The target is an RNA polymerase sigma factor 70 region 4 type 2 domain-containing protein from Planctomycetia.

Target sequence: MTPEMLANLISAHAAPLVLFARQWCALPDDVVQEAFVQLHLQQPPPDDPVAWLYRVVRNRAVSASRSDRRRRDRESRRAVDAGWFQPAPDGDRLDRIAAMDALQELPLPEREIIIAHLWGGLTFAQIGGLVDCSAATAFRRYQTALQQLRTRLGVSCPNSN

Starting minibinder: MSEEIKEKWEKLKEYFEYLKEEGKLTDSLKEIFYKVEELYYKEGGDEAKLNIEINTFNFLALL

The two are predicted to dock like this:
Amino acid sequence: MTPEMLANLISAHAAPLVLFARQWCALPDDVVQEAFVQLHLQQPPPDDPVAWLYRVVRNRAVSASRSDRRRRDRESRRAVDAGWFQPAPDGDRLDRIAAMDALQELPLPEREIIIAHLWGGLTFAQIGGLVDCSAATAFRRYQTALQQLRTRLGVSCPNSN
Amino acid sequence: MSEEIKEKWEKLKEYFEYLKEEGKLTDSLKEIFYKVEELYYKEGGDEAKLNIEINTFNFLALL
Repeated sequence: MTPEMLANLISAHAAPLVLFARQWCALPDDVVQEAFVQLHLQQPPPDDPVAWLYRVVRNRAVSASRSDRRRRDRESRRAVDAGWFQPAPDGDRLDRIAAMDALQELPLPEREIIIAHLWGGLTFAQIGGLVDCSAATAFRRYQTALQQLRTRLGVSCPNSN
Repeated sequence: MSEEIKEKWEKLKEYFEYLKEEGKLTDSLKEIFYKVEELYYKEGGDEAKLNIEINTFNFLALL
């Protein structure tokens, strides 16, 4: 893999990979950095570097989340968790907050498909390889997850019906 | 700016006008759009932030 190819992959994919890894672990930047280091060292280079990156990041993020949970269980660290949940602002931004909250409420298997597709730009064939199903099944799960989001947003706001 | 981000911005501008004509722009969508515009024209622009905010716009618009 050439330095130019690696630099292009970092530029295009690092931020979506961080968002993806954050679904499992507290230090997603480290997970993503390690994945790019491993891609650079991989011999032979993977045929599909993007799909390879998402699989490596997924595996490392899951492993890191288990370690993070054990560490937090041993320690009470409110100051260390400065990103502790703050109350959402009131007013005209409730639809964004509600949508992101609904996304976080989805079960992780559905949530990761939404993030991989919409932020990561993965095709449903690539997502199928990532989560071990067919492309058609990945697409169906994506559509179902979107419908769940729309339903939750309707349920979370009593409609005037 | 990379050609990928330039293309995403042009498509976002077209999509914004479409949503405006359809009466589908929420205040959140307007806020994100103007944030993307500010980031895009900011000197030393942050492509990572642009990419995330553009995709967040598209997510919200799908709902």

All structures and outcomes here come from computation, and none has been measured in an experiment.

## Round 1: Proline in a helix

Suppose the starting design, our first template, acquires A48V/L62P: which way is binding predicted to move? Sharply downward, and the template stays. In binder helix 3, A48 grazes target A15, while L62 rests against target L118 and makes a backbone hydrogen bond to target R150. The variant has no reliable placement. Proline may distort the end of the helix, though valine could share the blame.

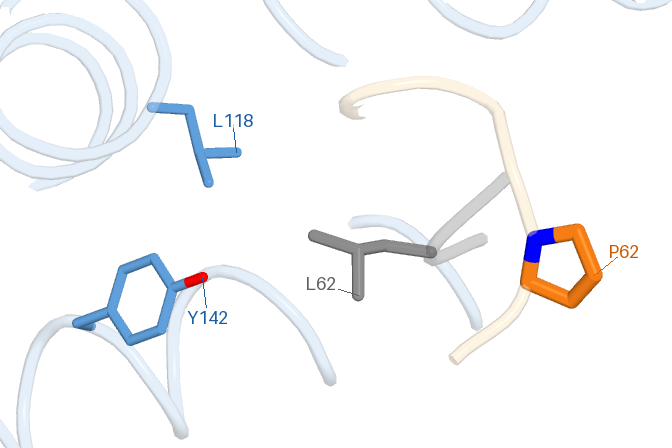
L62P, laid onto the earlier pose near target L118 and Y142, with the old side chain gray, the new one orange and target residues blue. Throughout, dashed lines are the polar contacts of just the one model drawn; the discussion ignores those that don't recur across predictions.

## Round 2: Aromatics at the tail

What does L62F/L63W do to predicted affinity? It lowers it greatly, so both leucines stay. The binder's last residue, L63, lies against target L149 and L153, while its neighbor meets target L118. The replacements are also hydrophobic, yet no convincing complex emerges, perhaps because rigid rings cannot fit where leucines do.

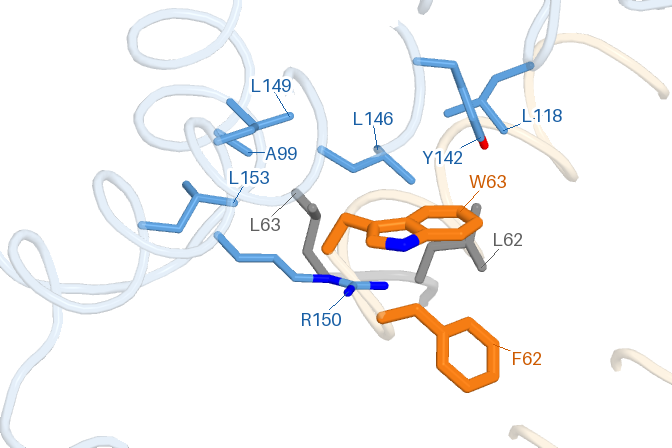
L62F/L63W beside target L118, L149, R150 and L153.

## Round 3: Replacing two polar residues

Tighter or looser binding after D27Y/T56L? Looser, the prediction says, and neither change is kept. In binder helix 2, Y27 still touches target D92 and removes a pairing of like charges. In helix 3, however, T56 gives up its hydrogen bond to target W119, and the leucine leans on target R96 instead.

Elsewhere, binder E31 loses its salt bridge to target R93, N51 its hydrogen bond to the target's A12 backbone, and L63 its contact with target L153. These losses plausibly outweigh any relief from repulsion.

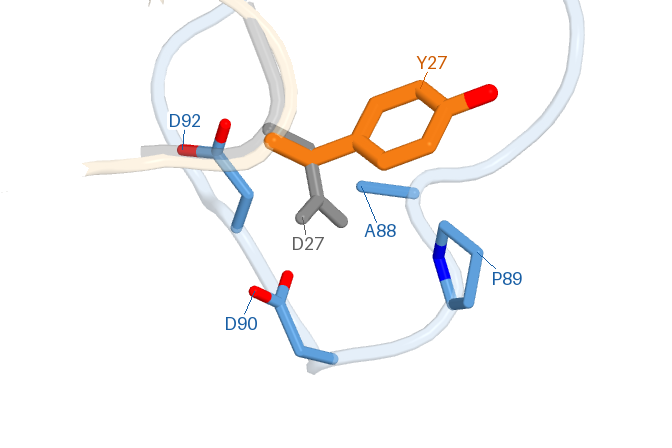
D27Y near target D90 and D92, with the old binder laid onto the new pose.

## Round 4: Enlarging two small residues

If the template takes on S28W/A48I, where is binding expected to go? Far downward, so the pair is dropped. Binder S28, in helix 2, hydrogen bonds to target D95, and A48 sits just within reach of target A15. Either spot may lack room for a large side chain, but the variant's position is too uncertain to tell.

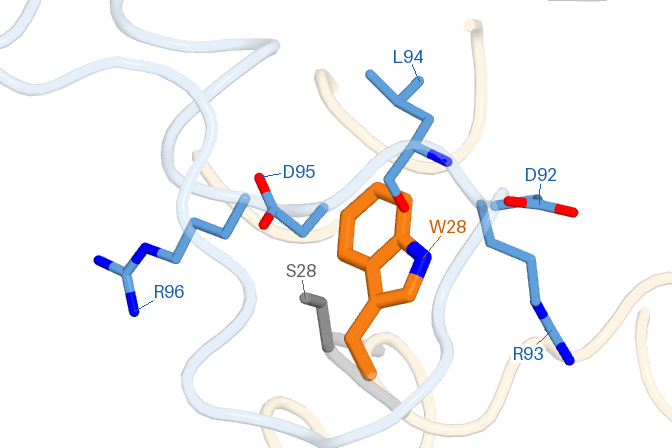
S28W beside target residues D92 through R96.

## Round 5: A pair of tryptophans

How does L60W/L62W affect computed affinity? It cuts it steeply, and the template stands. These helix 3 leucines lie against target R96 and L118, respectively, and with tryptophans the binder finds no dependable fit. As in round 2, excess bulk near the tail is a reasonable suspect.

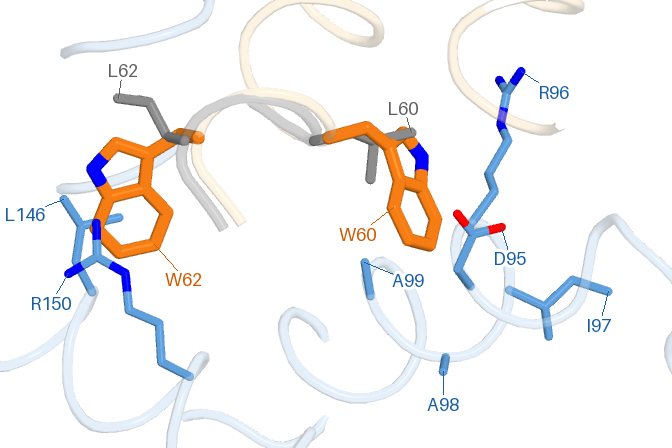
L60W/L62W laid onto the earlier pose, near target R96, A99, L146 and R150.

## Round 6: Two alanines

Is the modelled grip tighter or looser with I5A/S28A? Tighter, and this variant becomes the template. Binder position 5, in helix 1, has no lasting target contact before or after. A28 trades serine's hydrogen bond for packing against target D95 and R96. Binder I52 also gains contact with target W119, while N51 loses its bond to the target's A12 backbone.

Alanine is compact and favors helices, which may suit position 28, but the two changes are not tested apart.

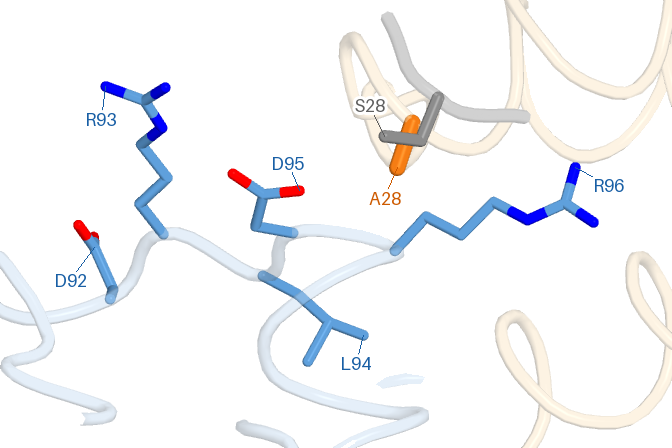
S28A next to target D95 and R96.

## Round 7: Leucine and glutamate

Were the new template to gain F59L/L63E, which way would predicted binding head? A long way down, so neither is adopted. Binder F59, in helix 3, fills a hydrophobic pocket formed by target A99, M100, L103, I114, L118, W119 and L149. Leucine probably underfills it, while E63 would bring a charge to target L149 and L153. That remains an inference, since the variant cannot be placed reliably.

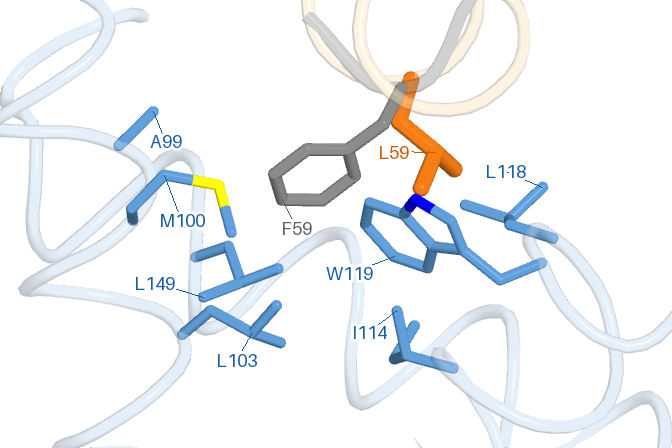
F59L laid onto the earlier pose, among target M100, L103, I114, L118 and W119.

## Round 8: One longer, one shorter

What happens to expected affinity with A48L/E53D? It falls heavily, and the template is unchanged. Binder L48 makes fuller contact with target A15 than alanine does. But E53, also in helix 3, has a salt bridge to target R96, and the shorter aspartate holds no steady contact. Lost reach, crowding at position 48, or both could be responsible.

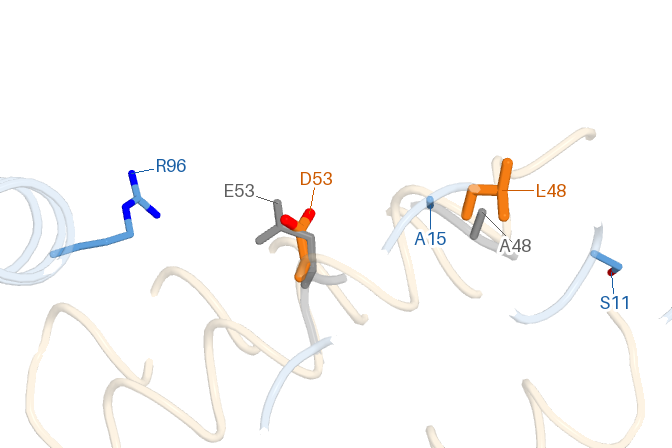
A48L/E53D with target S11, A15 and R96.

## Round 9: An acid, a hydroxyl and a branch

Tighter or looser after A28E/F59Y/L63I? Much looser by prediction, with no trustworthy pose, so all three are discarded. Glutamate would put an acid near target D95, tyrosine would add a hydroxyl to the greasy pocket around binder F59, and isoleucine would reshape the contact with target L149 and L153. Any of these could hurt.

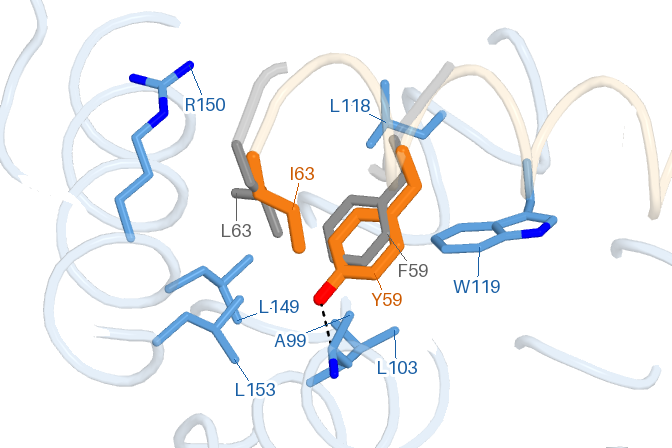
F59Y/L63I near target L103, W119, L149 and L153.

## Round 10: Arginine and tyrosine

Imagine adding K24R/N55Y: where does modelled binding go? Steeply down, and both are set aside. Binder K24, in a loop, only brushes target N159, and arginine finds no regular partner. In helix 3, N55 touches target L118 and W119 and hydrogen bonds to the latter's backbone. Tyrosine keeps the packing and reaches target P16, but that bond disappears, as does binder I52's contact with target W119. The ring may be crowding a useful neighbor.

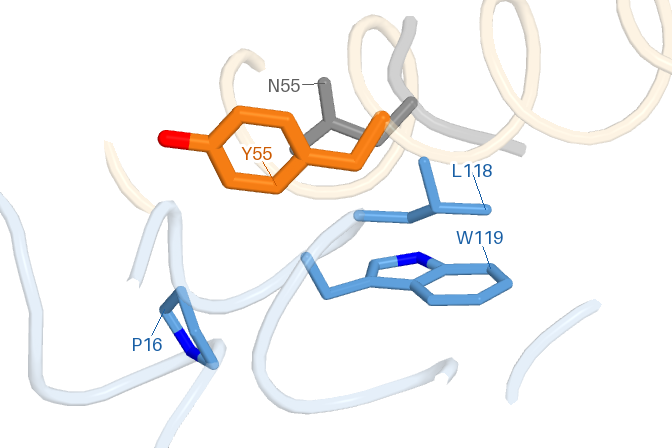
N55Y against target P16, L118 and W119.

## Round 11: Within helix 2

What does L29Q/V36A do to computed affinity? It reduces it severely, so the template holds. Neither binder position steadily touches the target before or after, so the contacts offer no explanation. Losing hydrophobic bulk might unsettle the binder's own fold.

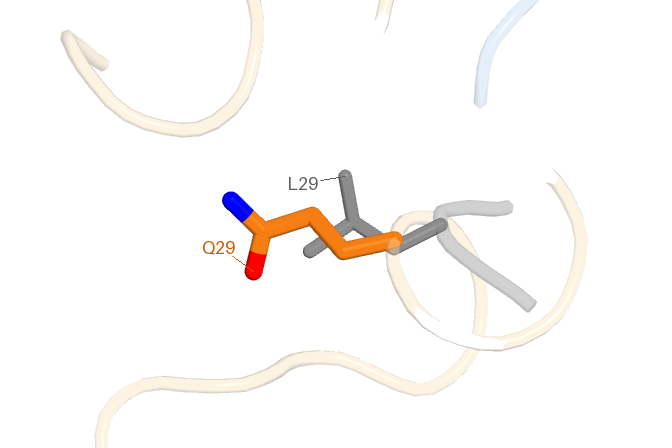
L29Q, with no target residue near enough to draw.

## Round 12: Asparagine and arginine

Should we expect tighter or looser binding from T56N/F59R? Looser, and the changes are not retained. The binder adopts a different pose, with these positions leaving target W119 and the hydrophobic pocket. N56 now hydrogen bonds to the target's P3 backbone and touches its L6, A7 and I10, while R59 meets target I10 and bonds to S11. The pocket probably cannot accommodate a charge.

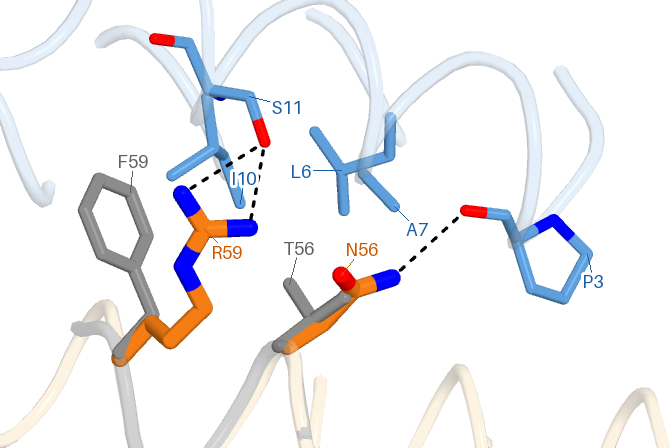
T56N/F59R near target P3, L6, A7, I10 and S11, with the old binder laid onto the new pose.

## Round 13: Three scattered positions

If E22M/A28Y/L63N enters the template, how is binding predicted to shift? Strongly downward, so none goes forward. Binder E22, in helix 1, has no stable target contact to lose. Tyrosine may be too large for A28's spot against target D95 and R96, and asparagine too polar for target L149 and L153. Without a credible complex, both ideas stay tentative.

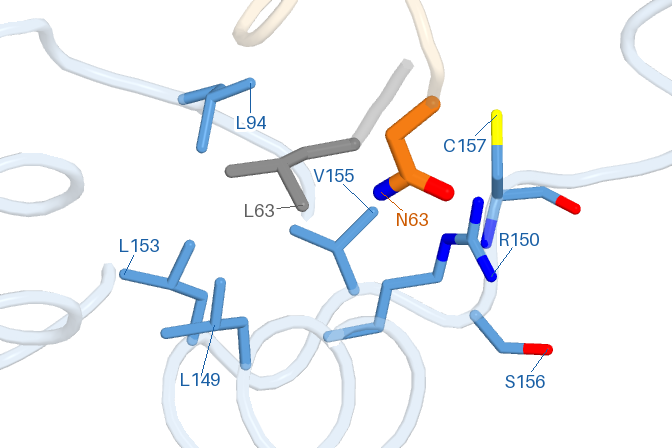
L63N laid onto the earlier pose, near target L149, R150 and L153.

## Round 14: Tyrosine and glycine

How does predicted affinity respond to F16Y/N55G? It rises, and the template takes both changes. Binder position 16, in helix 1, stays off the interface. G55 loses asparagine's hydrogen bond and only skims target L118 and W119.

The pose shifts, though. Binder A28 and E31 gain packing against target R93, and N51 recovers its bond to the target's A12 backbone, while I32 leaves target R96. Glycine usually costs helix stability, but here removing a side chain may let the binder settle more comfortably. Y16 could also contribute.

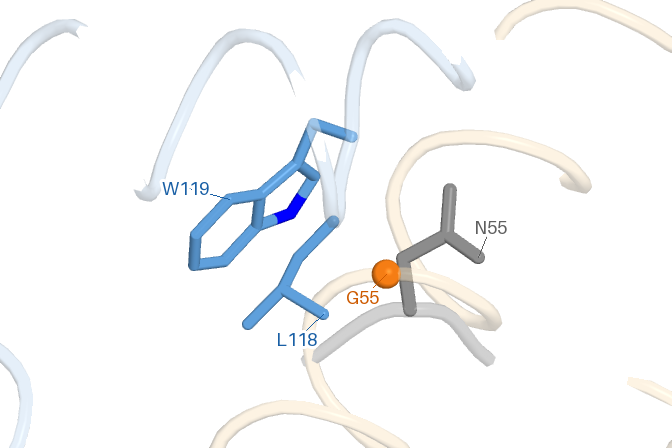
N55G beside target L118 and W119.

## Round 15: The middle of helix 3

Tighter or looser with G55R/N58Q/F59S? Far looser, as computed, and the template remains. The binder sits differently: R55 only flanks the target stretch from L153 to P158, Q58 loses asparagine's faint touch on target L118, and S59 meets target L153. Emptying the hydrophobic pocket is a likely cause, though not an isolated one.

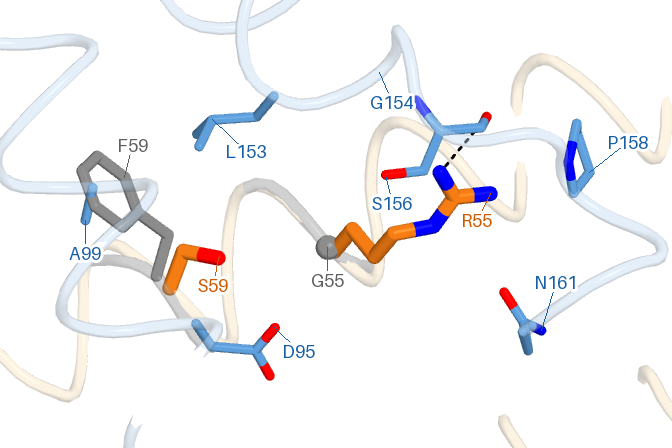
G55R/F59S near target L153, G154, S156 and P158, with the old binder laid onto the new pose.

## Round 16: Replacing three acids

Say the template picks up D27N/E31F/E47K: which way does expected binding move? Downward, so the trio is left behind. Binder N27 hydrogen bonds to target D92, where aspartate had only a glancing contact with target R93. K47, in helix 3, turns a light touch on target S11 into packing. But F31 gives up glutamate's salt bridge to target R93 and hardly reaches target G91 and D92. An exposed hydrophobic ring may cost more than the new contacts return.

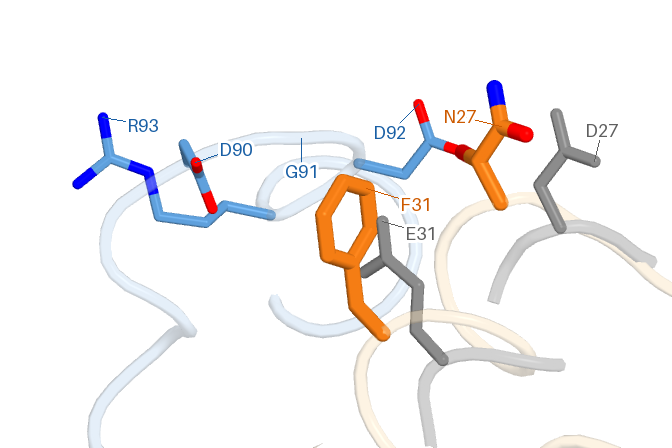
D27N/E31F beside target D90, G91, D92 and R93.

## Round 17: An aspartate and two serines

What does E31D/D46S/A48S do to modelled affinity? It raises it, and all three join the template. Binder S48 makes a backbone-to-backbone hydrogen bond with target S11 and nestles against target A12 and A15, a closer fit than alanine's. Loop position 46 has no persistent target contact either way.

There are apparent costs. D31 loses the salt bridge to target R93 and lies near the like charge of target D92, which binder D27 now touches. Binder E53 loses its bridge to target R96, A28 its contact with target R93, and L62 its contact with target L146. The snug fit at position 48 may outweigh all this, although no variant tests it alone.

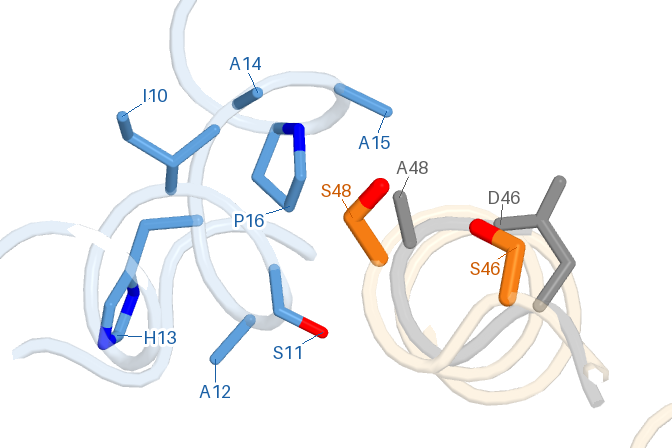
D46S/A48S with target residues I10 through P16.

## What this target wants

The best design is the one from round 17, which carries I5A/F16Y/S28A/E31D/D46S/A48S/N55G. It is predicted to bind far better than the start, through a confidently modelled interface.

Final sequence: MSEEAKEKWEKLKEYYEYLKEEGKLTDALKDIFYKVEELYYKEGGSESKLNIEIGTFNFLALL

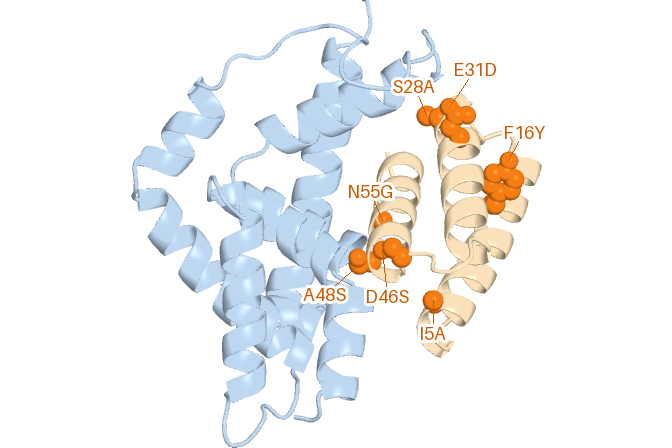
The final complex, with the target pale blue, the binder pale orange and side chains that differ from the start as orange spheres.

The predictions favor a binder anchored by helix 3, with phenylalanine at 59 in the target's hydrophobic pocket and leucines at 60, 62 and 63 against target R96, L118 and the L149 and L153 patch. Every variant that alters one of these fares worse, though always with more than one change at once. Binder I52 adds hydrophobic packing against target A15, P16, L19 and W119, while polar T56 and N51 hydrogen bond to target W119 and the A12 backbone.

Around that anchor, the predictions favor small residues: alanine at 28, serine at 48 and glycine at 55, each of which arrives alongside other changes. The salt bridges to target R93 and R96 appear negotiable, since the best design has neither. What the predictions discourage is bulk at those small positions, rings or proline at the tail, polar or charged residues at 59 and 63, and stripping hydrophobic side chains from helix 2, even where they make no steady contact with the target.